# Nanobody changes at the surface of a Peptoniphilus VOC domain-containing protein

The target was a VOC domain-containing protein from Peptoniphilus.

Target sequence: MTPLTMTLGVEDVQSALYFYGDLFPVEINERQEKEGEILSARLTLFHIPFELVRDPRGPLADNGGITFTVEVEEDHLETLYDDALERDALPLLEPCFSGDGTLKTALFLDPFGFKWALTATVRC

Starting nanobody, numbered sequentially along the chain like the target: QVQLQESGGGLVQAGGSLRLSCAASGNISSINSFGWYRQAPGKEREFVAGIGGGLIYYADSVKGRFTISRDNAKNTVYLQMNSLKPEDTAVYYCAAYKRKKSSSYWGQGTQVTVSS

Backbone model:
Amino acid sequence: MTPLTMTLGVEDVQSALYFYGDLFPVEINERQEKEGEILSARLTLFHIPFELVRDPRGPLADNGGITFTVEVEEDHLETLYDDALERDALPLLEPCFSGDGTLKTALFLDPFGFKWALTATVRC
Amino acid sequence: QVQLQESGGGLVQAGGSLRLSCAASGNISSINSFGWYRQAPGKEREFVAGIGGGLIYYADSVKGRFTISRDNAKNTVYLQMNSLKPEDTAVYYCAAYKRKKSSSYWGQGTQVTVSS
């Protein structure tokens, strides 16, 4: 349906499937395997098609131009951030409120080199 | 119960280099990653570089000029800062992160001043 797919190059596709599947609601649509190794996988994440492809160099967009932003409920943001760090993500910004207090944000780099932002609208 | 002590700041001319050190002590066995942050007067604290979990990451403004490294034997993290610019002037903070409960610990900061 969607004419756009996000393709992520990762060093180890199986490890990436575990990481994203543990953090996010992932539906695995297709896998390409050779001799027990997963070379690529197509998945749906938040209704957006993604493809993970094996690439020993890691992230294709590591010049800092892309951040994947996920809107979550405020009471889940810190748990999700903690779960990412428990799974070896690198913290970039601890959960904190915006200057006007209306938004809560956290940033991390996943183990495969992609930057993720978690955001939540603060409800009064 | 982690204490972090930064050192190595100072005054340097533009184009120069400094090496910051962050020595970790206390209950350090569960530290998973370290980061360097900086705060210039009137600005929010910003991420500079991070190391941990097999990853190294740099803010775009410092990539190619700064290098983060870690000496596990000394429980010390370094920030080698080359090709310094006046815009790099800030208080630099070291942070340490434990895996469990995302606990963070911060040093008191070291001043870096880059003159034109």
């Amino acid at each position: 349906m969607t004419p756009l797919t996000m393709t992520l190059g990762v060093e180890d596709v199986q490890s990436a499937l575990y990481f994203y599947g543990d953090l996010f609601p992932v539906e695995i649509n297709e896998r390409q395997e050779k001799e027990g190794e997963i070379l690529s996988a197509r998945l749906t994440l938040f209704h957006i098609p993604f493809e993970l492809v094996r690439d020993p160099r890691g992230p294709l967009a590591d010049n800092g131009g892309i951040t994947f932003t996920v809107e979550v409920e405020e009471d889940h943001l810190e748990t999700l951030y903690d779960d990412a760090l428990e799974r070896d993500a690198l913290p970039l910004l601890e959960p904190c409120f915006s200057g006007d207090g209306t938004l809560k944000t956290a940033l991390f780099l996943d183990p495969f080199g992609f930057k993720w932002a978690l955001t939540a609208t603060v409800r009064c | 119960q982690v204490q972090l002590q930064e050192s190595g700041g100072g005054l340097v001319q533009a184009g120069g280099s400094l090496r910051l050190s962050c020595a970790a002590s206390g209950n350090i066995s569960s530290i998973n990653s370290f980061g360097w942050y900086r705060q210039a007067p009137g600005k929010e604290r910003e991420f500079v570089a991070g190391i941990g979990g097999g990853l190294i990451y740099y803010a775009d403004s410092v990539k190619g000029r700064f290098t983060i490294s870690r000496d596990n034997a000394k429980n010390t993290v370094y920030l080698q800062m080359n090709s310094l610019k006046p815009e790099d002037t800030a208080v630099y903070y070291c942070a340490a992160y434990k895996r469990k409960k995302s606990s963070s610990y911060w040093g008191q900061g070291t001043q870096v001043t880059v003159s034109s």

All structures and binding outcomes described here were computed, and none was tested by experiment.

## S33A and K98Q

The S33A/K98Q mutant was flagged as probably a looser binder than the starting design. In CDR1, serine and alanine alike only grazed the target's L90 and P91, while position 98 in CDR3 made no lasting contact as either residue. The binder's S102 lost its hydrogen bond to the target's D82, but neither change could be singled out as the cause.

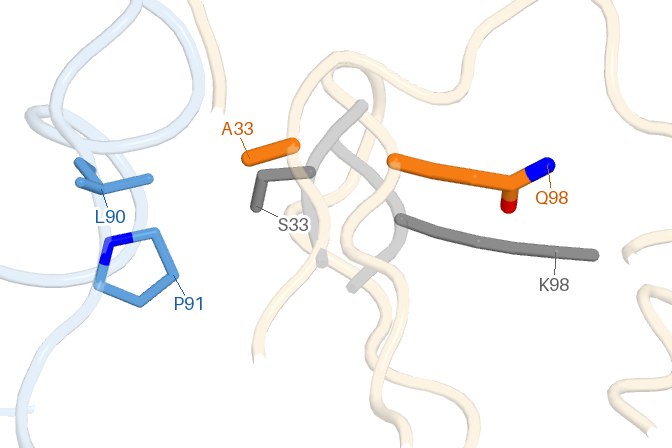
S33A and K98Q are shown with target L90 and P91, with old side chains in gray, new ones in orange and target residues in blue. Throughout, dashed lines are the polar contacts of just the one model drawn; the description keeps to bonds found in a majority of the models.

## L55H and Y97W

With L55H and Y97W introduced, binding was predicted to weaken greatly. L55 in CDR2 had rested on the target's L90, L109 and P111, and Y97 in CDR3 on its P91 and E94. The mutant could not be placed reliably. A polar histidine may have suited the nonpolar patch poorly, or tryptophan may have been too large.

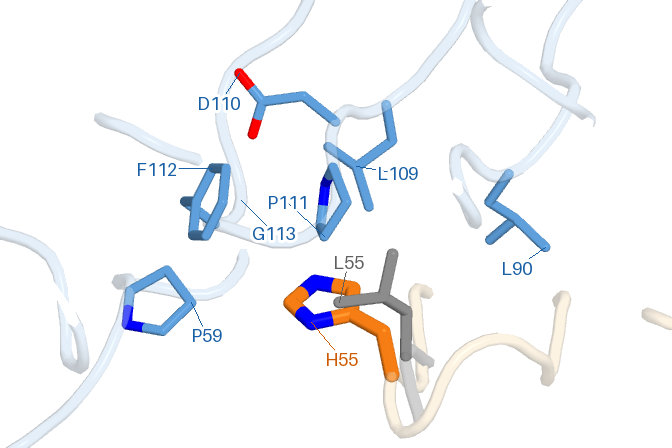
L55H is shown with target residues including L90, L109 and P111.

## G54T and K100G

Predicted affinity after G54T and K100G stood above that of the starting design. Neither position had previously held a steady contact. T54 in CDR2 now brushed the target's P59, and the backbone of G100 in CDR3 hydrogen-bonded to its helical residue E86. Glycine's flexibility may have let the loop approach the helix, although the two contributions were not separated. Both changes were carried forward in the new best design so far.

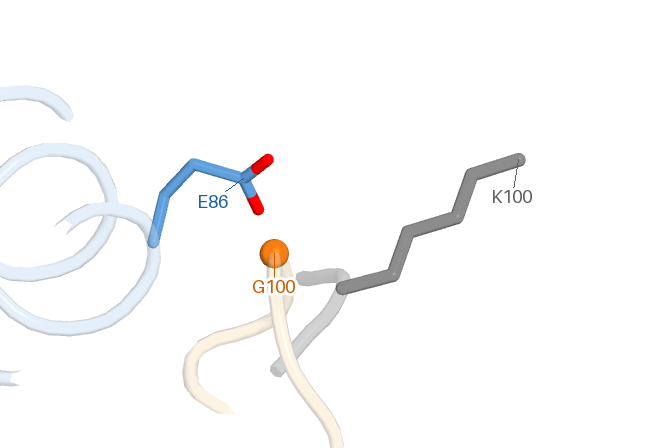
K100G is shown with target E86.

## S33I

In terms of predicted binding, S33I was a large step backward from the best design so far. Isoleucine packed against the target's P91, which serine had hardly reached, and the binder's F47 gained contact with target L90. However, framework residue Y37 lost its hydrogen bond to the backbone of target L92. The branched side chain may have shifted the binder against this strand, at a cost the added packing did not repay.

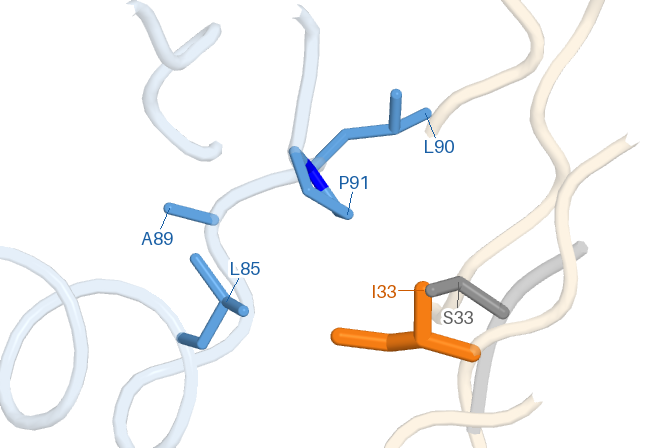
S33I is shown with target L85, A89, L90 and P91.

## S33H

The S33H mutant showed poorer predicted binding than the best design so far. Histidine went well beyond serine's marginal contacts, lying against the target's D88, L90 and P91 and hydrogen-bonding to the backbone of A89. These gains did not explain the outcome. Since alanine had also appeared in a weaker mutant, both the small size and the hydroxyl of serine may have mattered.

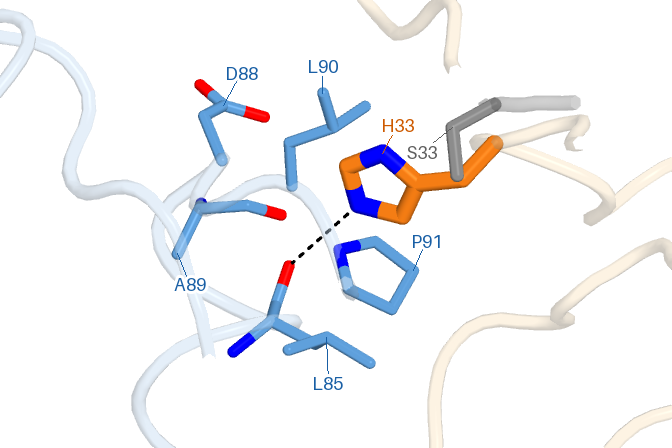
S33H is shown with target L85, D88, A89, L90 and P91.

## L55E and I56T

Introducing L55E and I56T into CDR2 sharply lowered the predicted affinity, and no dependable complex emerged. L55 had been seated among the target's P59, L90, L109 and P111, whereas I56 only skimmed its A61. Placing a carboxylate against leucines and prolines is costly, which made L55E the likelier cause, though it was not tested alone.

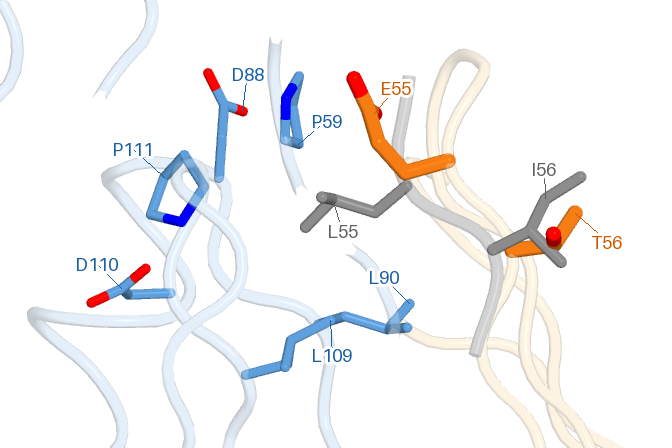
The L55E/I56T mutant is laid onto the earlier design's pose, with target residues including P59, L90, L109 and P111.

## L55I and S102A

The L55I/S102A mutant was predicted to be indistinguishable from the best design so far and was not retained. Isoleucine kept leucine's contacts with the target's P59, L109 and P111, though not L90, consistent with a preference for aliphatic side chains. In CDR3, A102 gave up serine's hydrogen bonds to target D82 and only grazed E86. The binder's Y97 also left target P91, and its D60 came near the like-charged target D62. That these losses cost so little suggested that the D82 bonds were dispensable here, unless isoleucine compensated.

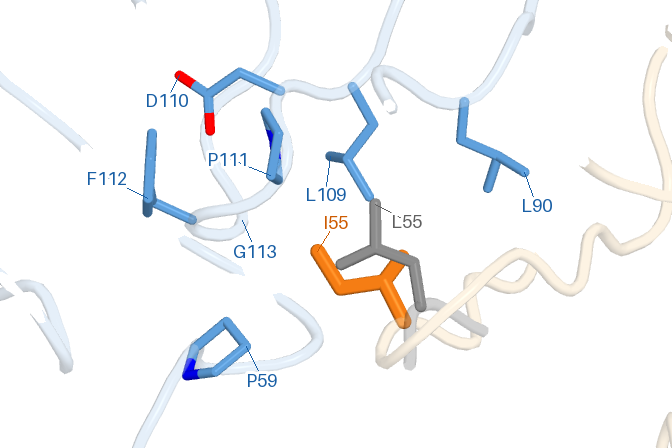
L55I is shown with target residues including P59, L90, L109 and P111.

## N32I

With N32I in CDR1, binding was expected to stay about the same, and the change was set aside. Asparagine had lain at the edge of the target's L85 and D88, while isoleucine packed against L85. The binder's R99 gained a salt bridge to target E86, but its L55 lost contact with target P59. These small shifts may have cancelled.

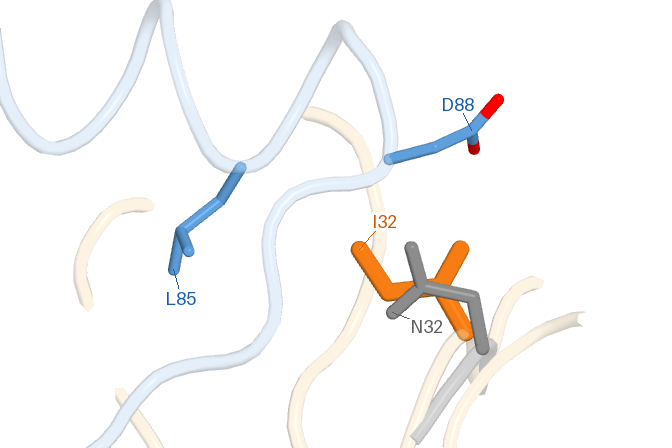
N32I is shown with target L85 and D88.

## N32T and I56R

Computed affinity after N32T and I56R fell below that of the best design so far. T32 lost asparagine's faint contacts with the target's L85 and D88, and R56 brushed target A61 just as isoleucine had. Such small differences did not account for the decline, although the added charge evidently found no partner.

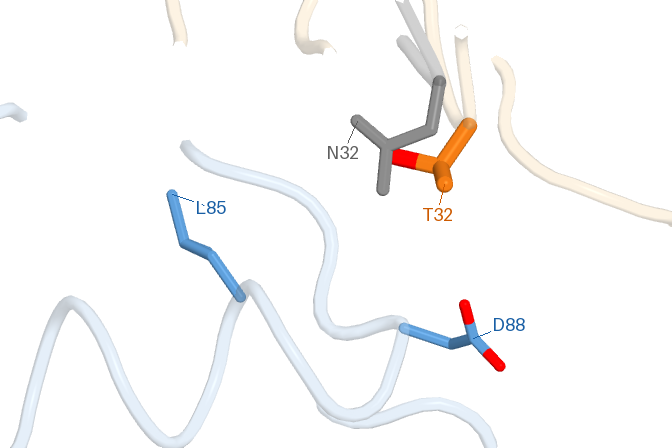
N32T is shown with target L85 and D88.

## K101R

For predicted binding, K101R in CDR3 was neither a gain nor a loss, and lysine was kept. Lysine had made only glancing contact with the target's D82 and L85. Arginine formed a salt bridge with target D83 but also approached the positively charged R87, while the binder's R99 stopped packing on target E86. The new attraction was plausibly offset by this repulsion and lost packing.

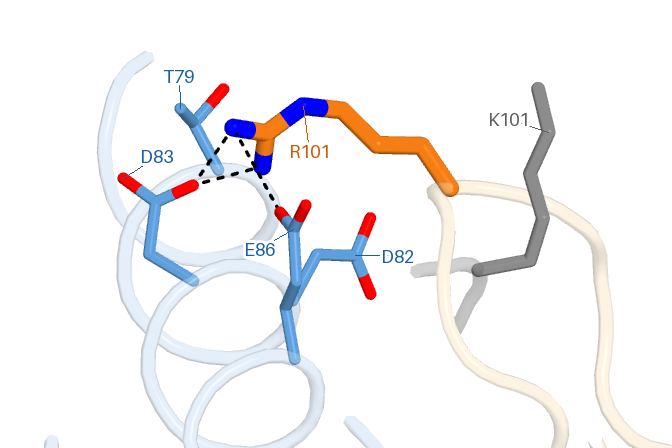
K101R is shown with target T79, D82, D83 and E86.

## Y97M and G100D

The Y97M/G100D mutant showed far poorer predicted binding, and its position on the target was uncertain. Y97 had covered the target's P91, and the G100 backbone had bonded to E86. Methionine removed a flat ring well suited to proline, while aspartate restricted the loop and put negative charge near an acidic helix. Either could have been responsible.

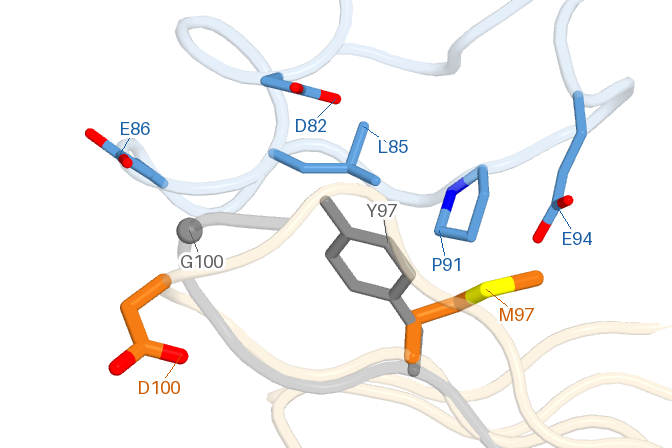
Y97M and G100D are shown with target D82, L85, E86, P91 and E94.

## G50R

Introducing G50R alone into CDR2 greatly reduced the predicted affinity and left no trustworthy binding mode. Glycine had sat just within reach of the target's L90. Its sparse contact probably concealed a lack of space, with no room for a long, charged side chain against this hydrophobic strand.

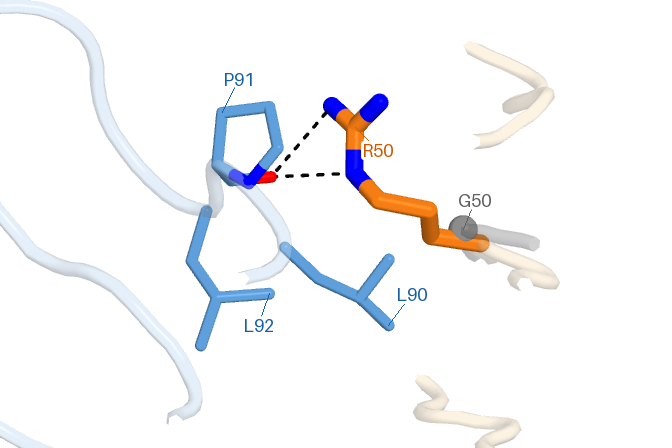
G50R is shown with target L90, P91 and L92.

## I51M and Y57F

The CDR2 mutant I51M/Y57F was flagged as probably much looser than the best design so far, and modelling did not settle on a complex. I51 had been marginal to the target's L90. Y57, by contrast, had packed against target A61, L92, L109 and K115 and hydrogen-bonded to K115. Phenylalanine kept the ring but lacked the hydroxyl, so losing that bond was a plausible cause, although an effect of methionine could not be excluded.

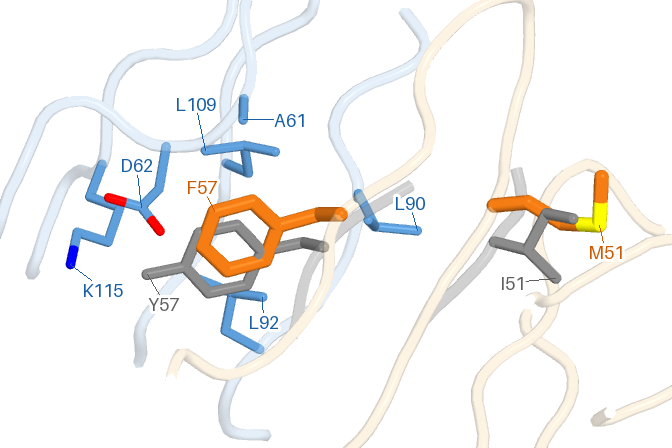
Y57F and I51M are shown with target A61, D62, L90, L92, L109 and K115.

## I51T and Y97F

With I51T and Y97F introduced, binding was predicted to change little, and neither was adopted. T51 grazed the target's L90 as isoleucine had. F97 preserved the packing on target P91 and also lay against E94. A six-membered ring therefore seemed sufficient in this design, whereas tryptophan and methionine had each appeared in much weaker double mutants.

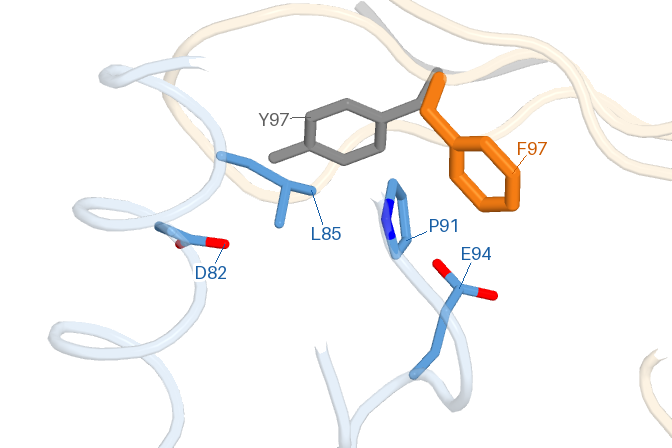
Y97F is shown with target D82, L85, P91 and E94.

## S104G

Predicted affinity after S104G in CDR3 stood far above that of the best design so far. Serine had hydrogen-bonded to the target's E94, and glycine did so through its backbone. The binder's Y97 and framework W106 also gained hydrogen bonds to E94, and S102 packed on target P95, although G100 lost its bond to target E86. Removing the side chain probably let the carboxylate settle closer to the loop, within reach of these donors. S104G was carried forward.

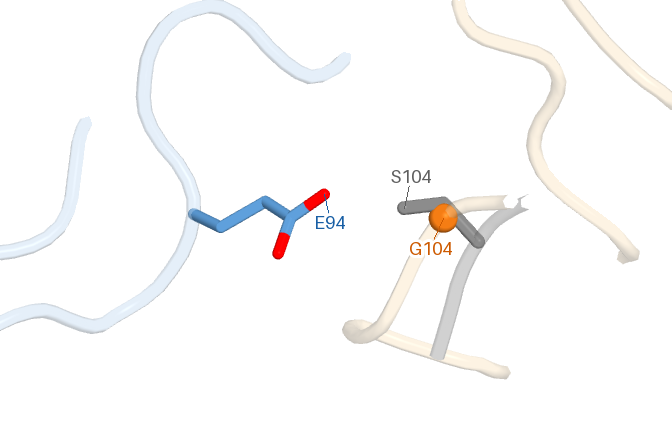
S104G is shown with target E94.

## I51T and S102I

In terms of predicted binding, I51T with S102I was a major setback relative to the best design so far. T51 again only skimmed the target's L90. S102 had packed on target Y81 and P95 and hydrogen-bonded to D82; isoleucine extended the packing to E78 and D82 but lost the bonds. The binder's G100 regained its bond to target E86, while R99 stopped packing there. Because I51T and alanine at 102 had each been tolerated in earlier pairs, nonpolar bulk beside the target's carboxylates seemed the likeliest cause.

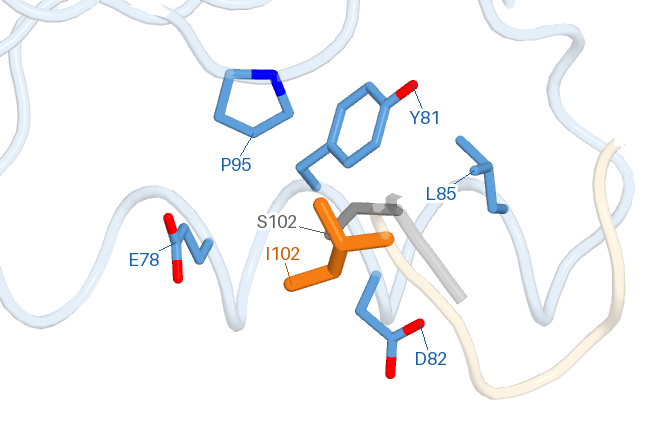
S102I is shown with target E78, Y81, D82, L85 and P95.

## The final design and the target's preferences

The best design overall combined G54T, K100G and S104G. It had a confidently modelled interface and was predicted to bind far better than the starting nanobody.

Final sequence: QVQLQESGGGLVQAGGSLRLSCAASGNISSINSFGWYRQAPGKEREFVAGIGGTLIYYADSVKGRFTISRDNAKNTVYLQMNSLKPEDTAVYYCAAYKRGKSSGYWGQGTQVTVSS

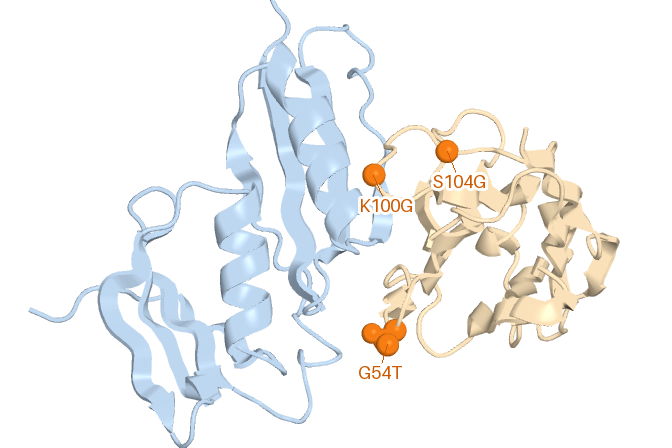
The final complex is shown with the target in pale blue, the binder in pale orange and the side chains that differ from the start as orange spheres.

Against the target's hydrophobic strands, the predictions favored an aliphatic residue at binder position 55, over L109 and P111, and tyrosine at 57, which both packed and bonded to K115. Framework Y37 and F47, never varied, held the backbone and side chain of target L92.

On the acidic side, the predictions favored glycine at binder position 104, with its backbone, Y97 and W106 all bonding to target E94. Position 97 also supplied a ring over target P91. The binder's R99 paired with target D88, and a small residue at 102 suited the space beside target D82. T54 and G100 were supported only as a pair.

The predictions argued against replacing the binder's S33 or crowding G50 and, less certainly because the changes came in pairs, against polar or charged residues at 55, loss of the hydroxyl at 57, aspartate at 100 and bulk at 102. Added contacts from larger side chains brought no predicted gain on their own, and the largest improvement came from removing a side chain.